# Fitting a minibinder to a glyoxalase-like domain

The site on this target, a glyoxalase-like domain-containing protein from Gammaproteobacteria, posed a problem of mixed chemistry. Its strands presented aliphatic and aromatic side chains, while its loops were rich in aspartate, glycine and proline. A binder had to cover nonpolar surface without stripping water from carboxylates and leaving them unpaired.

Target sequence: MERFPDIEIYLAVADVDAITQWLRQALDDNTLTLNRAGKGIWRGRTTDAERSIGIMLVERAADGYASLWFDCDATPWLRDADCARDAARELGCEARCSLGGWQPGDDPDRFWQVTPDGRESTIEWPDSGR

Starting minibinder, 81 residues: QRIIVRLSNPGRVRLFDADDGALIHARVRAWREADLLKVRARLQDGRRLEVSFDPATRAPTATLDGRPVSAYAEGDRIYVE

Predicted complex (target, then binder):
Amino acid sequence: MERFPDIEIYLAVADVDAITQWLRQALDDNTLTLNRAGKGIWRGRTTDAERSIGIMLVERAADGYASLWFDCDATPWLRDADCARDAARELGCEARCSLGGWQPGDDPDRFWQVTPDGRESTIEWPDSGR
Amino acid sequence: QRIIVRLSNPGRVRLFDADDGALIHARVRAWREADLLKVRARLQDGRRLEVSFDPATRAPTATLDGRPVSAYAEGDRIYVE
Repeated sequence: MERFPDIEIYLAVADVDAITQWLRQALDDNTLTLNRAGKGIWRGRTTDAERSIGIMLVERAADGYASLWFDCDATPWLRDADCARDAARELGCEARCSLGGWQPGDDPDRFWQVTPDGRESTIEWPDSGR
Repeated sequence: QRIIVRLSNPGRVRLFDADDGALIHARVRAWREADLLKVRARLQDGRRLEVSFDPATRAPTATLDGRPVSAYAEGDRIYVE
């Protein structure tokens, strides 16, 4: 199973404090902070120089969902879906992620959805364009 | 504004501001139409970026709101101006 070069998930709720507490545990860094870097934009970086992970949270990234991005492959998650599962369970909110792939027949509007109770399914999440 | 469209496997696309390296927040969609790789994203100012890339010739084209803009591929990146 191939490890993704970075991790990105979408979250139905942007609770910055809850996300920070979860990430301190998930990334094993109890000094981690997310600092405001713009309107609705938060940035952090883990403090271990040998495993520096950059983090970006955008509160209203798409259709009211927040986006949470990790800039490297040093996270504990192989793929976006692994992170989405942990987030949904630990934060108690819906999470979504890309299904990825540039293979013929791939549908760019299909995403993976994880509910807070752990149910997973493919959903249609088109760009409204408007 | 100069935009970097970074391509990575498996099928991941990210947008960066070429001047400061910052992630450009957008829900990026990428897919294949025949042998072309297609990318579409709505930028924060509302403009729609569309990129078409032929991996065989490595020739990208790009539009912003349907208007052609300069594009150039190097390595795993497409620079859009």

All structures and binding outcomes here were computed predictions, and none was measured in an assay. Each variant was made from the best design so far, called the reference, and compared with it.

## 1. R29E

R29E was predicted to underperform the starting design, which remained the reference. Arg29, on the binder's third strand, had lain against the target's Pro108 and formed salt bridges with Asp109 and Asp127. With glutamate there, the binder could not be placed with confidence. The likely cause was repulsion between the new carboxylate and the aspartates that arginine had paired with.

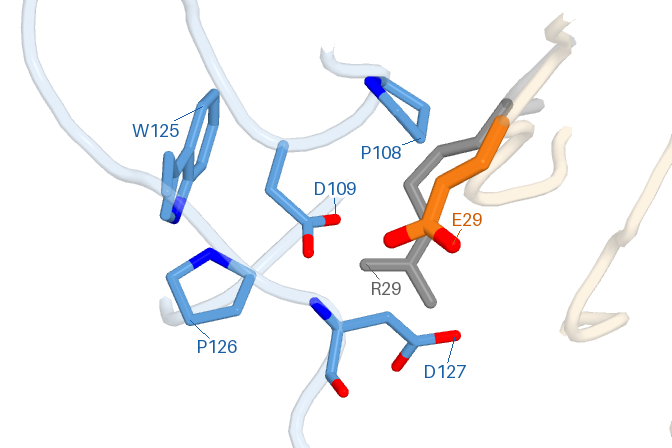
R29E laid onto the earlier pose near target Pro108, Asp109 and Asp127, with the old side chain gray, the new one orange and target residues blue. Throughout, dashed lines are the polar contacts of just the one model drawn; the text counts only contacts that most of the models share.

## 2. R32M

R32M left predicted affinity about where it was and was not kept. Arg32, also on the third strand, had rested against the target's Trp102, Gln103 and Pro104, whereas methionine touched only Trp102. This suggested that a long, flexible side chain could serve here without a charge.

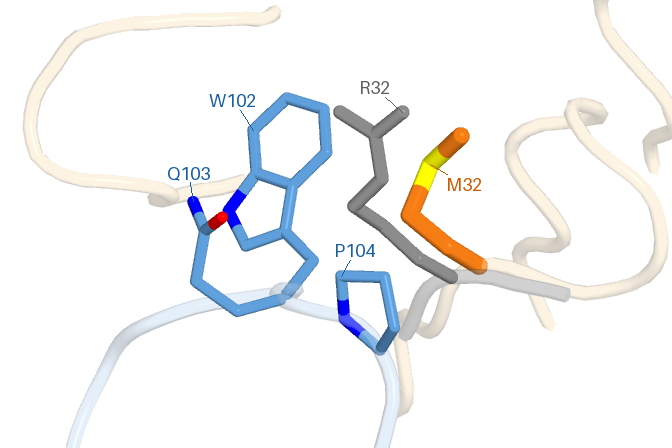
R32M beside target Trp102, Gln103 and Pro104.

## 3. L7Y

L7Y diminished computed affinity and was dropped. Leu7, on the binder's first strand, had sat against the target's Trp102, and the tyrosine variant had no well-defined binding mode. The larger, more rigid phenol probably did not fit where leucine had met the indole.

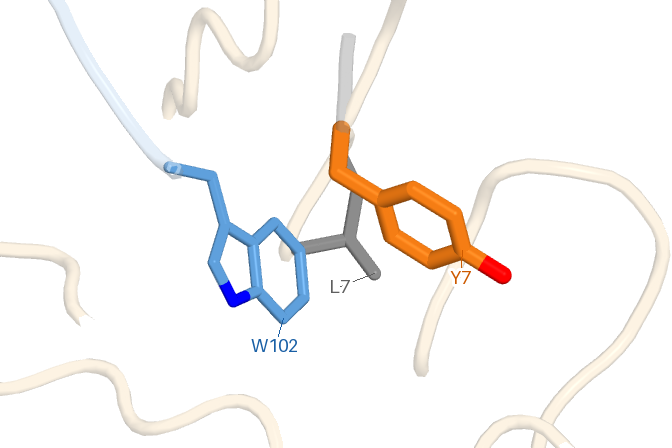
L7Y beside target Trp102.

## 4. R48L

The R48L variant was expected to bind about as well as the reference, which stayed in place. Arg48, on the binder's fifth strand, had formed a salt bridge with the target's Asp127, while leucine found no lasting contact. The bridge seemed dispensable, perhaps because the binder's Arg29 also paired with that aspartate.

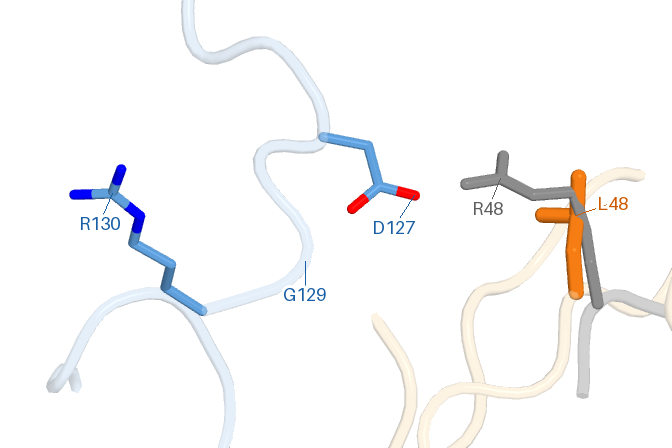
R48L near target Asp127, Gly129 and Arg130.

## 5. P10L

P10L fell short of the reference in the prediction and was discarded. Pro10, in the loop after the binder's first strand, had touched the target's Phe4 and shared a backbone hydrogen bond with Gly101. Leucine left the binder's placement uncertain. Proline restricts the backbone, so it may have held this loop in a shape that suited the target.

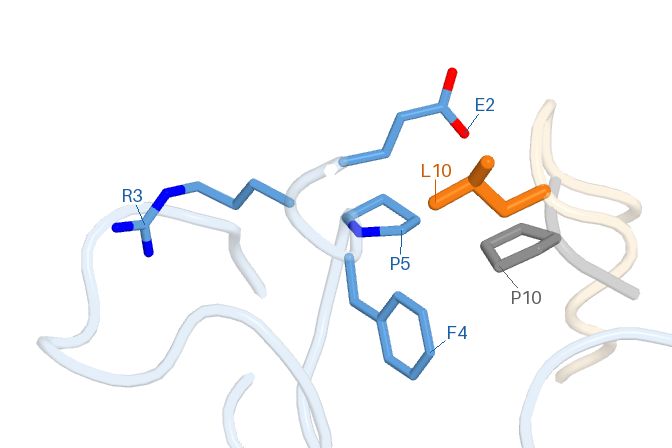
P10L near target Glu2, Arg3, Phe4 and Pro5.

## 6. N9H

Modelled affinity seemed unchanged by N9H, and the edit was not retained. Asn9, in the same binder loop, had only grazed the target's Pro5. Histidine hydrogen-bonded to the target's Glu2, while the binder's Arg27 lost contact with target Ala62. A bond so near the end of the target chain may have offered little over bonding to water.

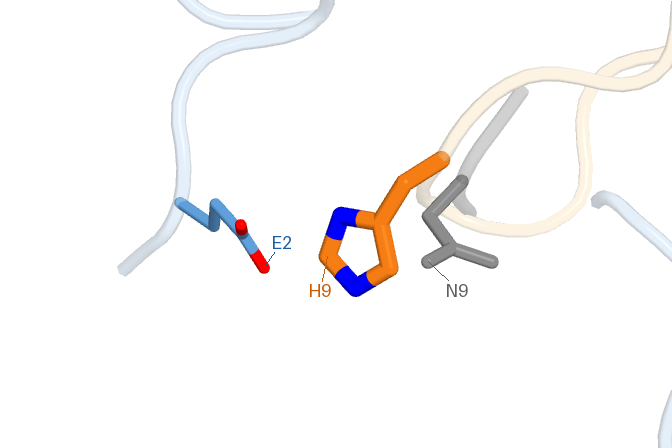
N9H beside target Glu2.

## 7. R42I

R42I left predicted affinity essentially intact, and the reference stood. Arg42, on the binder's fourth strand, had touched the target's Gly129 close to the like charge of Arg130. Isoleucine removed that potential repulsion but merely brushed the target's Asp127. Among other shifts, the binder's Arg29 took over from Arg27 against target Phe111 and stopped packing against Asp127. Gains and losses may simply have cancelled.

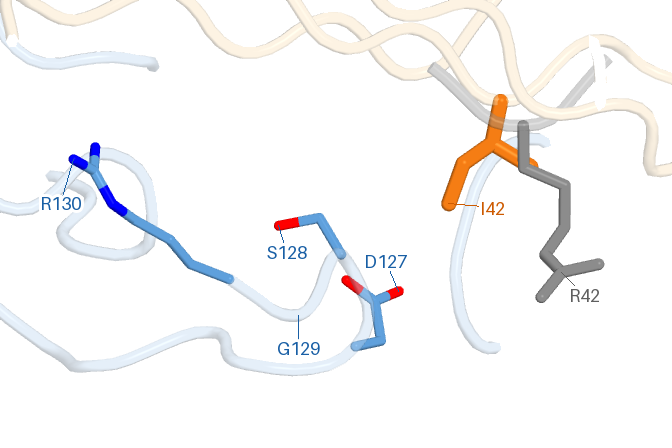
R42I near target Asp127, Ser128, Gly129 and Arg130.

## 8. W31H

The W31H variant was predicted to be about as able to bind as the reference and was not carried forward. Histidine, like tryptophan before it, reached from the binder's third strand to the target's Pro108. The binder's Arg29 gained a hydrogen bond to the target backbone at Pro126, and its Arg27 lost one at Trp125. The full indole appeared unnecessary.

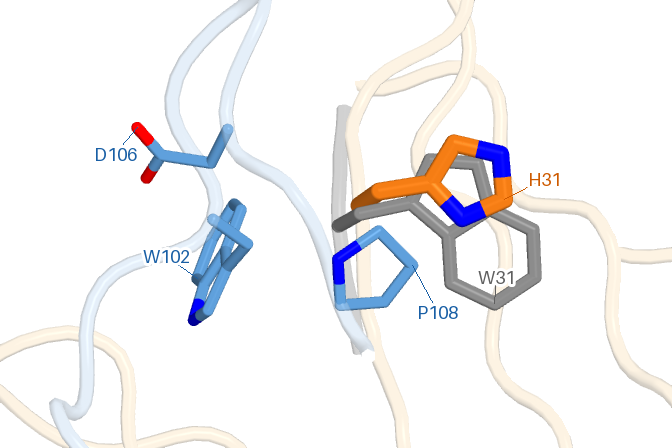
W31H near target Trp102, Asp106 and Pro108.

## 9. H25L

H25L was predicted to outperform the starting design and became the reference. His25, in a binder loop, had contacted the target's Val58 and Ala61. Leucine kept Val58 and exchanged Ala61 for Ile41, plausibly because a wholly nonpolar side chain suited these aliphatic strand residues better than imidazole.

Polar contacts moved too and may have contributed. The binder's Arg6 gained a salt bridge to target Asp71, and its Arg12 left target Phe4 and Pro5 while engaging Glu8 and the Asp6 backbone. The binder's Arg14 lost its bridge to Asp6.

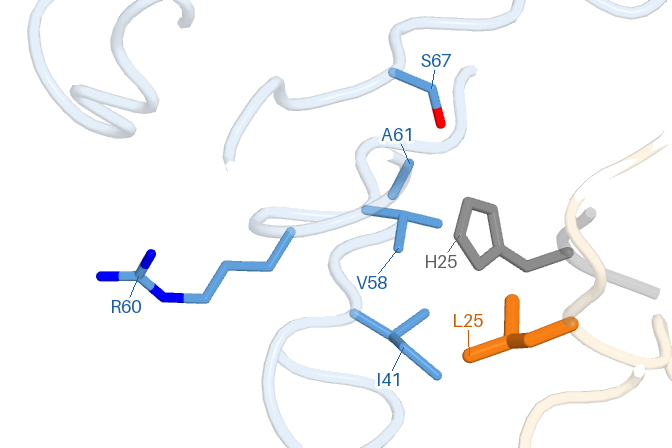
H25L among target Ile41, Val58 and Ala61.

## 10. R32K

R32K left predicted affinity far lower and was rejected. In the new reference, the binder's Arg32 had run along target Trp102, Gln103 and Pro104 and hydrogen-bonded to the backbone of Gly101 and Trp102. Lysine gave no reliable complex despite keeping the charge. Since methionine had been tolerated, albeit before H25L, packing probably mattered more than charge. A flat guanidinium or a thioether may lie against this loop more comfortably than a strongly hydrated ammonium group.

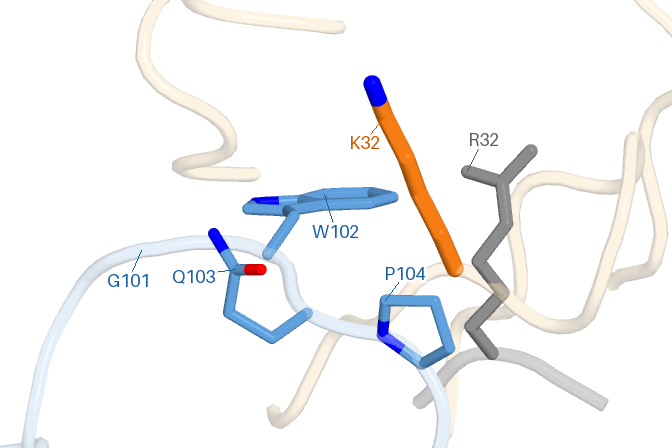
R32K beside target Gly101, Trp102, Gln103 and Pro104.

## 11. R48V

R48V seemed to diminish modelled affinity, so Arg48 stayed. This binder arginine had by now been hydrogen-bonding to the backbone of target Gly129, and valine made no persistent contact. Around the target's Asp127, the binder's Arg42 replaced Arg40 as a salt-bridge partner, and Arg29 lost its packing. Leucine had been harmless earlier, so the cost could have reflected either the changed reference or valine's shorter, β-branched shape.

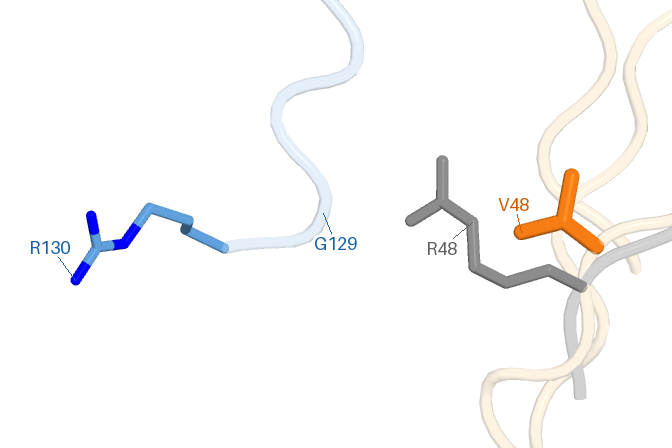
R48V near target Gly129 and Arg130.

## 12. L23F

The L23F variant was computed to be less able to bind and was set aside. Leu23, in a binder loop, had touched the target's Met56, and phenylalanine reached Trp69 as well. Elsewhere the binder's Gly11 and Arg14 gained contacts, but its Arg6 lost the bridge to target Asp71 and its Arg12 the bond to the Asp6 backbone. The bulkier ring may have disturbed the wider fit, though these exchanges did not clearly explain the loss.

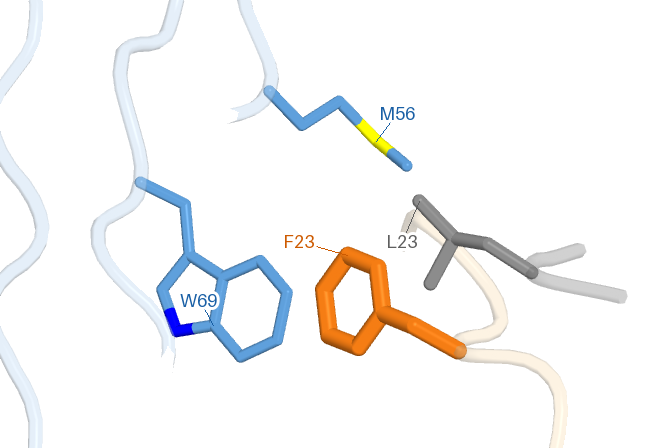
L23F beside target Met56 and Trp69.

## 13. R12K

R12K outperformed the reference in the prediction and was carried forward with H25L. Arg12, on the binder's second strand, had spread its salt bridges over the target's Asp6, Glu8 and Asp80. Lysine gave up Glu8, kept the other bridges and the bond to the Asp6 backbone, and settled against Asp80. Its compact charged tip may have fitted better between the aspartates.

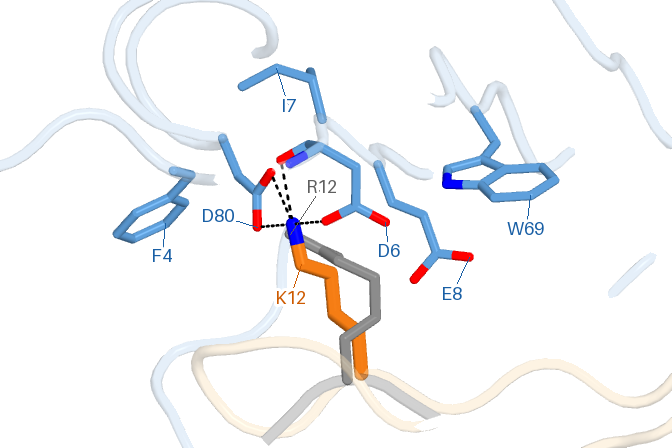
R12K among target Asp6, Ile7, Glu8 and Asp80.

## 14. R27E

R27E left expected affinity lower and was not kept. Arg27, on the binder's third strand, had touched the target's Ala62, bridged Asp63 and Asp127, and hydrogen-bonded to the Pro126 backbone. Glutamate held no stable contact, as might be expected of an acid facing acids. The binder's Pro10 also lost its backbone bond to target Gly101, and its Leu25 parted from target Val58.

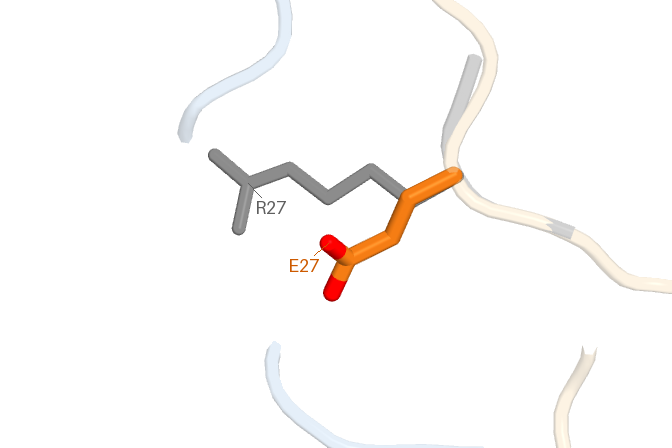
R27E with the old binder laid onto the new pose and no target residue near enough to be drawn.

## 15. R27A

R27A sharply diminished predicted affinity, and the reference was unchanged. Alanine only skimmed the target's Asp127, with none of the arginine's salt bridges or hydrogen bonding, and the bond from binder Pro10 to target Gly101 was again lost. Removing arginine thus appeared costly even without added repulsion. The contacts did not explain why alanine fared worse than glutamate.

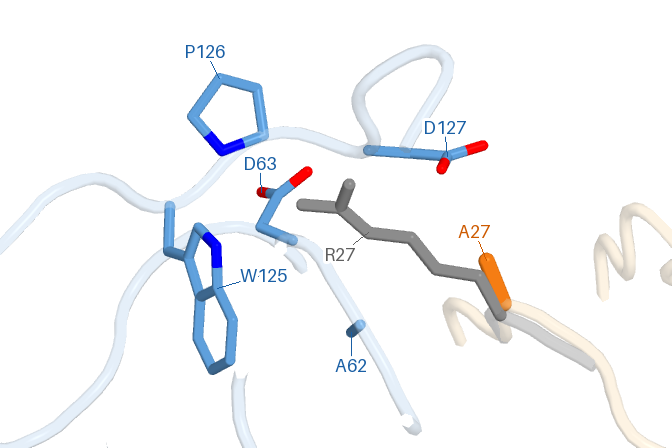
R27A near target Ala62, Asp63, Pro126 and Asp127.

## 16. W31F

The W31F variant was predicted to be better able to bind and became the reference. Trp31 had rested on the target's Pro108, whereas phenylalanine met Asp127 and the whole binder shifted. Its Pro10 gained packing against target Ser98 and Leu99 while losing the Gly101 bond, its Arg6 switched from target Asp71 to Asp6, and its Ser8 released Asp6. The benefit may have come from this reseating. Smaller size alone was an incomplete explanation, since histidine had brought no gain in the starting design.

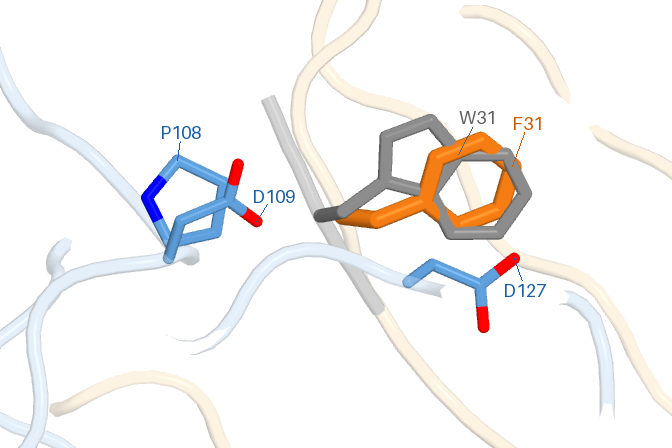
W31F with the old binder laid onto the new pose, near target Pro108, Asp109 and Asp127.

## The final design and what the target wanted

The best design combined R12K, H25L and W31F. It was predicted to bind far better than the starting design, with a confidently modelled interface.

Final sequence: QRIIVRLSNPGKVRLFDADDGALILARVRAFREADLLKVRARLQDGRRLEVSFDPATRAPTATLDGRPVSAYAEGDRIYVE

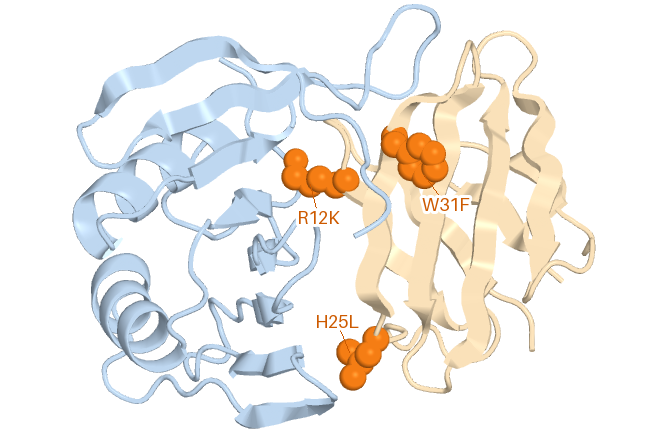
The whole final complex, with the target pale blue, the binder pale orange and the side chains changed by R12K, H25L and W31F as orange spheres.

The predictions favored moderately sized nonpolar side chains on the target's hydrophobic patches. In the final complex, the binder's Leu7, Val13, Ala30 and Leu37 gathered around target Trp102. Its Leu23 covered target Met56 and Trp69, its Leu25 covered Ala37 and Ile41, and its Pro10 met Phe4, Ser98 and Leu99. Phenylalanine was preferred to tryptophan at binder position 31.

They also favored positive charges facing the target's acids, with binder Lys12 on target Asp80, Arg29 on Asp127 and Arg32 on Asp107. The binder's Arg6, Arg14 and Arg40 added salt bridges but were never edited. Arginine was preferred at position 27 too, although after the shift it bonded to the target backbone at Lys39 and Glu59.

Binder positions 9 and 42 tolerated the edits tried, and position 48 gave mixed results. The changes to avoid, on these predictions, were aromatic bulk at 7 or 23, an acid at 27 or 29, loss of Pro10 or Arg27, valine at 48 and lysine at 32. The target's preference between lysine and arginine depended on position, with lysine favored at 12 and arginine at 32.